Scientist: The target is the HTH-type transcriptional regulator SarZ from Thermosipho.

Target sequence: MNKEDILKTIFSLVVNFVNFFQTNKVFSKMTTNEFYVFLFIALNKDVTMKECSQKLNLSKSTVTVIIDKLEHENLVKRKRSSKDRRKIFLILTKKGENIFHKFLEDFNKIVDYTISKIPDNELQIINKGFEYFIKNLGGEKK

Starting binder: MPEEIRTALSAVFSSLMDVVEALIDLENADDDGEDAEEKKQALIDAITQLIVDMYELAKVMKRNQ

All structures and outcomes here are predicted, with nothing measured.

The first round changes binder Tyr55 to His. The tyrosine, in helix 2, touches target Phe21, Phe27, Met30, Thr32 and Phe35 and hydrogen-bonds to the Phe27 and Met30 backbones. What happens?

Colleague: Predicted affinity rises sharply, making this the current lead. Histidine keeps Phe21, Thr32, Phe35 and the Phe27 backbone bond, and trades the Met30 bond for one to Thr32. A shorter side chain probably fits this site more comfortably.

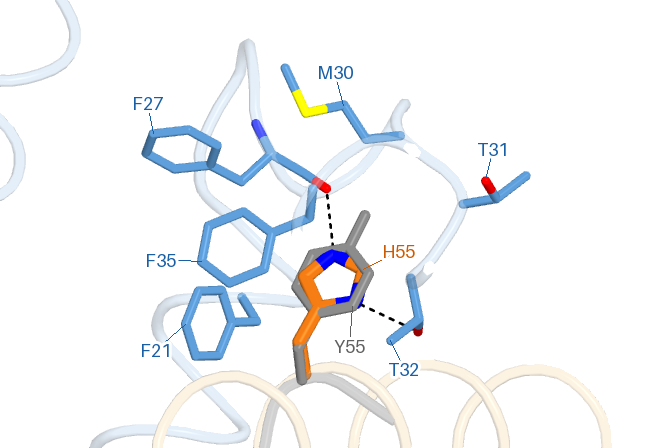
Tyr55 to His near target Phe27, Thr32 and Phe35, with the old binder overlaid on the new pose, the old side chain gray, the new orange and target residues blue. These views use one predicted model apiece and draw its polar contacts as dashes; the text counts only contacts that most of the models share.

Scientist: What about Met17 to Ala with Val20 to Phe, in helix 1? Met17 has no lasting contact, and Val20 now touches target Ile126.

Colleague: The modelled interface improves, and both substitutions carry forward. Phe20 reaches target Ile10 as well as Ile126, while Ala17 stays unengaged. The added reach may help, but neither substitution is isolated.

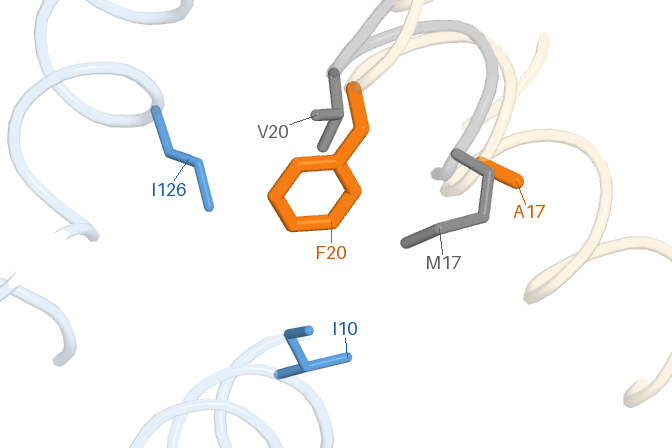
Val20 to Phe and Met17 to Ala, with target Ile10 and Ile126.

Scientist: Helix 2 takes Lys40 to Arg, Ile51 to Leu and Met54 to Leu. Lys40 touches target Tyr132, Met54 touches target Phe17, and Ile51 sits among target Phe21, Phe35, Phe103, Phe107 and Phe133.

Colleague: This ranks higher and becomes the current lead. Arg40 adds a hydrogen bond to Tyr132, Leu51 exchanges Phe21 for target Phe17 and Leu39, and Leu54 gains target Val14 and Phe21. The leucines may share this hydrophobic surface better, though the credit belongs to the set.

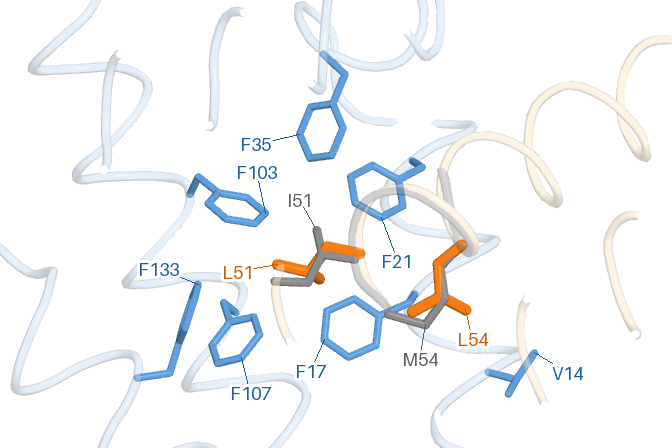
Ile51 to Leu and Met54 to Leu, with target Val14, Phe17, Phe21 and Phe35.

Scientist: And Val12 to Tyr with His55 to Asp? Val12 grazes target Val14, while His55 lies against target Phe21, Thr31, Thr32 and Phe35.

Colleague: The pair ranks far lower and is dropped. No reliable pose emerges, so the new contacts are unknown. A carboxylate beside aromatic rings could be costly, but Tyr12 may contribute.

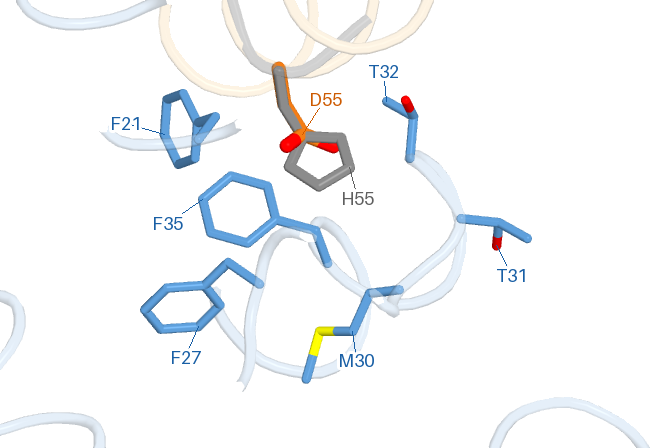
His55 to Asp, overlaid on the earlier pose, near target Phe21, Thr32 and Phe35.

Scientist: Next come Phe20 to Tyr and Leu51 to Lys. Phe20 currently touches target Ile126, and Leu51 occupies the target's phenylalanine pocket.

Colleague: That is computed to be very unfavorable, so the lead stands. The binder cannot be placed with confidence. I suspect the cost of burying lysine's charge, though this round cannot separate the two.

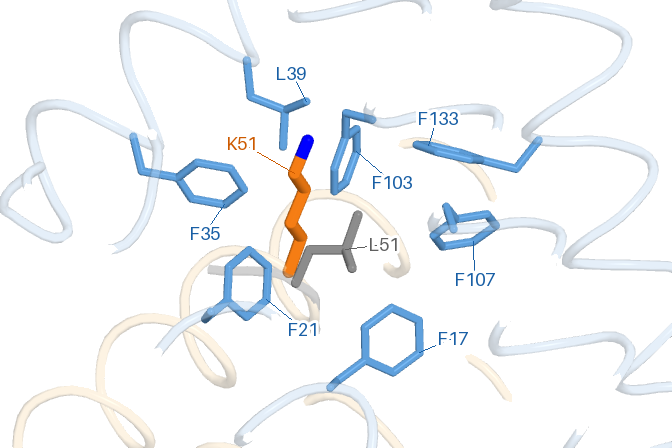
Leu51 to Lys, overlaid on the earlier pose, among target Phe35, Phe103 and Phe107.

Scientist: What does His55 to Phe do? Besides its packing, the histidine hydrogen-bonds to target Thr32 and the Phe27 backbone.

Colleague: Predicted affinity is about unchanged, and His55 stays. Phenylalanine loses both bonds but adds packing against target Phe27 and Met30. Those bonds therefore look replaceable, and tyrosine's difficulty may have been accommodating its hydroxyl.

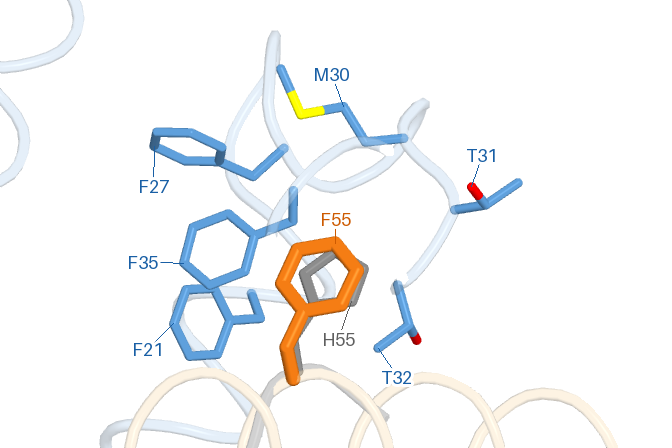
His55 to Phe, with target Phe21, Phe27, Met30 and Phe35.

Scientist: How about Leu51 to Tyr with Val52 to Tyr? Leu51 fills the aromatic pocket, and Val52 rests on target Phe35 and Tyr36.

Colleague: The modelled interface deteriorates badly, and neither is kept. There is no trustworthy pose to inspect, but two adjacent bulky rings may exceed the available space.

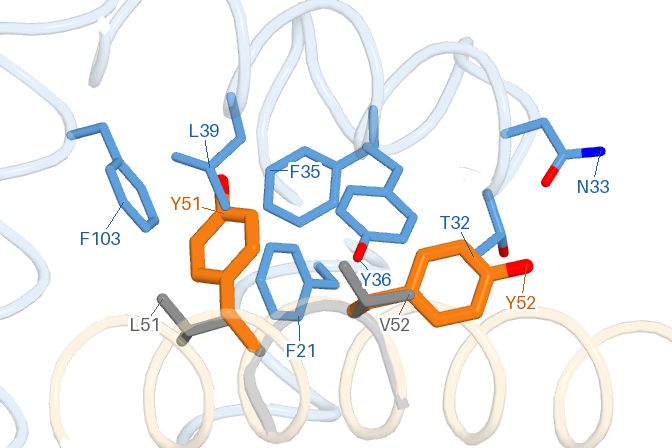
Leu51 to Tyr and Val52 to Tyr, overlaid on the earlier pose, near target Phe35, Tyr36 and Phe103.

Scientist: Now Leu23 to Ile, Ile47 to Leu and Gln49 to Met. Leu23 touches target Ile125 and Gly129, Ile47 meets target Phe107, Phe130 and Phe133, and Gln49 brushes target Tyr36.

Colleague: It ranks about level, leaving the lead in place. Ile23 keeps the same partners, Leu47 loses Phe107, and Met49 settles against Tyr36. These differences may be minor or may cancel.

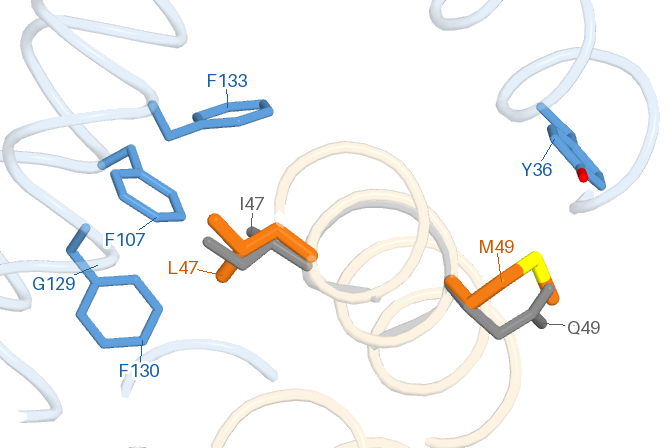
Ile47 to Leu and Gln49 to Met, with target Tyr36, Phe107, Phe130 and Phe133.

Scientist: And Ala58 to Gln? The alanine sits against target Val18 and Phe21, with its backbone hydrogen-bonded to target Gln22.

Colleague: Predicted affinity falls steeply, so alanine stays. Glutamine touches all three, but the backbone bond disappears, as does binder Arg40's packing on target Tyr132. The helix probably approaches too closely here for a long side chain.

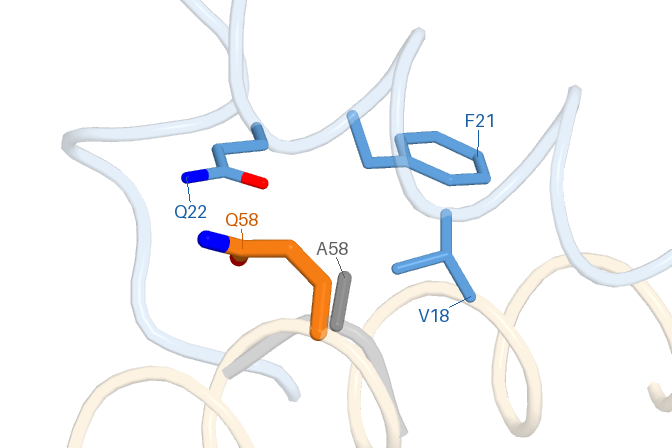
Ala58 to Gln, with target Val18, Phe21 and Gln22.

Scientist: This round combines Ile44 to Met, Leu51 to Phe and Val52 to Glu. Ile44 contacts target Tyr132, Phe133 and Leu137, Leu51 the aromatic pocket, and Val52 target Phe35 and Tyr36.

Colleague: It ranks far below the current lead and is discarded. Its pose is uncertain. Crowding at binder position 51 or a charge at 52 could be responsible, and Met44 cannot be excluded.

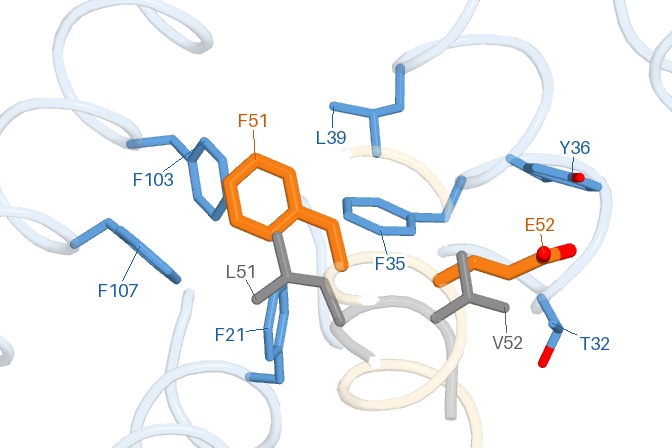
Leu51 to Phe and Val52 to Glu, with target Phe35, Tyr36 and Leu39.

Scientist: What of Val12 to Leu, Leu54 to Ala and Lys59 to Gly? Val12 skims target Val14, Leu54 covers target Val14, Phe17 and Phe21, and Lys59 hydrogen-bonds to the backbones of target Ser28 and Met30.

Colleague: The modelled interaction gets weaker, and the lead holds. Leu12 reaches Val14, but Ala54 retains only Phe21 and Gly59 loses both bonds. Lost contacts and glycine's poor helix propensity plausibly outweigh any gain.

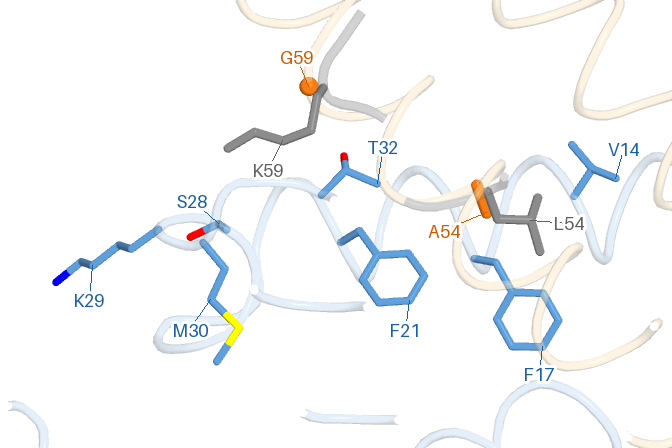
Leu54 to Ala and Lys59 to Gly, with target Phe17, Phe21, Ser28 and Met30.

Scientist: Then Arg40 to Tyr, Gln49 to Met and Lys62 to Thr? Arg40 packs against and hydrogen-bonds to target Tyr132. Gln49 and Lys62 only graze target Tyr36 and Gln22, respectively.

Colleague: Predicted affinity hardly moves, and none is adopted. Tyr40 lies against Tyr132 and bonds to its backbone, Met49 engages Tyr36, and Thr62 bonds to Gln22. The contacts don't explain why no gain follows.

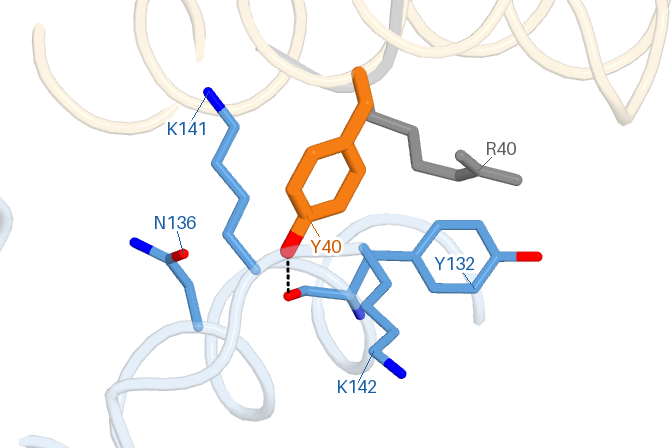
Arg40 to Tyr, with target Tyr132 and Asn136.

Scientist: What about Ala58 to Leu, where alanine meets target Val18, Phe21 and Gln22?

Colleague: The modelled interaction gets much weaker, so Ala58 remains. Leucine touches Phe21 and Gln22 but loses Val18 and the backbone bond. Since polar and nonpolar replacements both suffer, size is the likely problem.

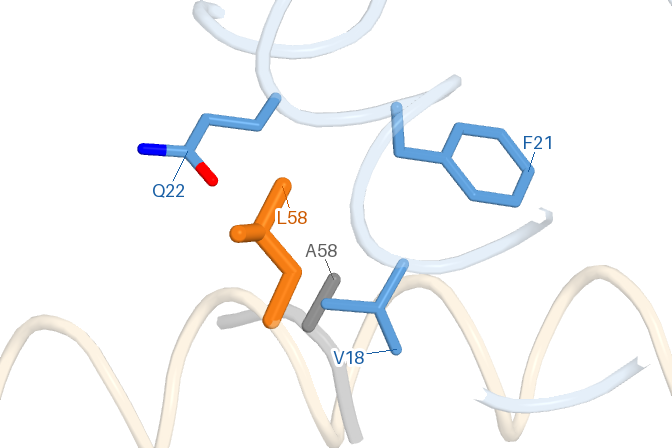
Ala58 to Leu, with target Val18, Phe21 and Gln22.

Scientist: Take Ile44 to Leu, His55 to Thr and Gln65 to His. Ile44 touches target Tyr132, Phe133 and Leu137, His55 sits by target Phe21, Thr32 and Phe35, and the terminal Gln65 brushes target Gln22.

Colleague: The set is computed to be strongly unfavorable and is left behind. No dependable pose results. Losing the ring at binder position 55 would fit the aspartate result, but both rounds include other substitutions.

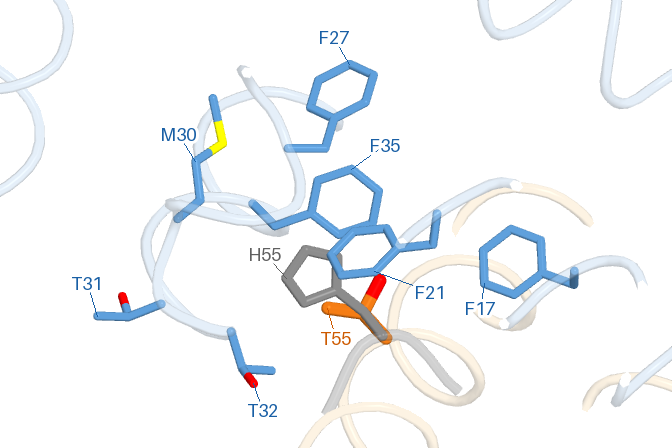
His55 to Thr, with target Phe21, Thr32 and Phe35.

Scientist: And Leu51 to Lys alone? The leucine contacts target Phe17, Phe35, Leu39, Phe103, Phe107 and Phe133.

Colleague: Predicted affinity falls drastically, and Leu51 stays. Lysine by itself leaves the binder without a convincing pose, probably because this nonpolar pocket cannot compensate for stripping water from a charge.

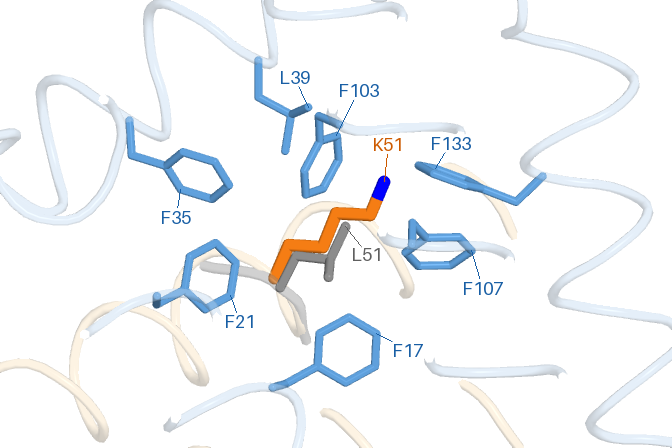
Leu51 to Lys, overlaid on the earlier pose, among target Phe17, Leu39 and Phe133.

Scientist: What about Phe20 to Ile, Ile44 to Val and Gln49 to Ser? Phe20 touches target Ile126, Ile44 meets target Tyr132, Phe133 and Leu137, and Gln49 skims target Tyr36.

Colleague: It ranks about the same, so the lead is retained. Ile20 and Ser49 make no persistent contacts, and Val44 keeps only Phe133. The lost contacts appear dispensable, which cautions against crediting Phe20 for the earlier gain.

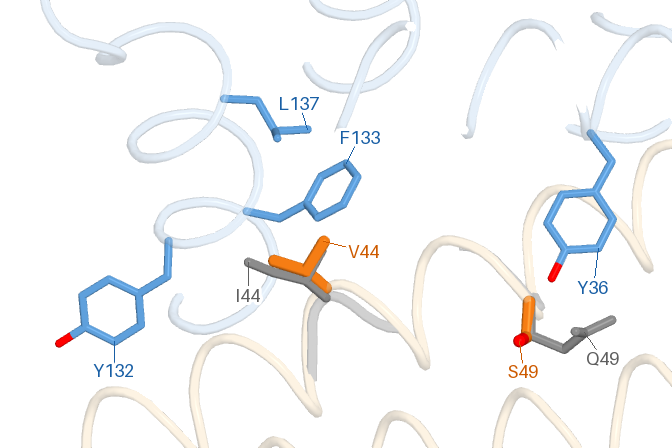
Ile44 to Val and Gln49 to Ser, with target Tyr36, Tyr132, Phe133 and Leu137.

Scientist: Which design is best overall?

Colleague: The one from round three, which ranks far above the start and has a confidently predicted interface. It carries Met17 to Ala, Val20 to Phe, Lys40 to Arg, Ile51 to Leu, Met54 to Leu and Tyr55 to His.

Final binder: MPEEIRTALSAVFSSLADVFEALIDLENADDDGEDAEEKRQALIDAITQLLVDLHELAKVMKRNQ

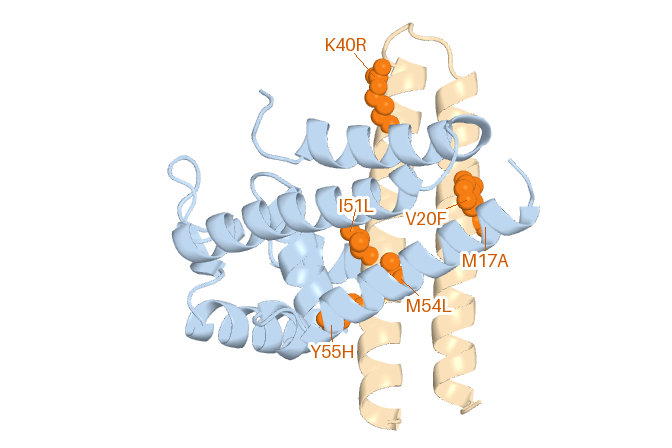
The final complex, with the target pale blue, the binder pale orange and side chains that differ from the start as orange spheres.

Scientist: So what does this target want from a binder?

Colleague: The predictions favor a helix 2 that fits closely against the target's aromatic surface. On the binder, that means leucine at 51 in the phenylalanine pocket, histidine or phenylalanine at 55, and a small residue like alanine at 58. Combined substitutions suggest, less firmly, keeping valine at 52, leucine at 54 and lysine at 59 for its bonds to the target backbone. Positions 20, 23, 40, 44, 47, 49 and 62 appear more tolerant.

The predictions disfavor lysine at 51, tyrosine at 55 and long side chains at 58. With less certainty, they also argue against aromatic rings at 51, bulk or negative charge at 52, and small polar residues in place of the ring at 55.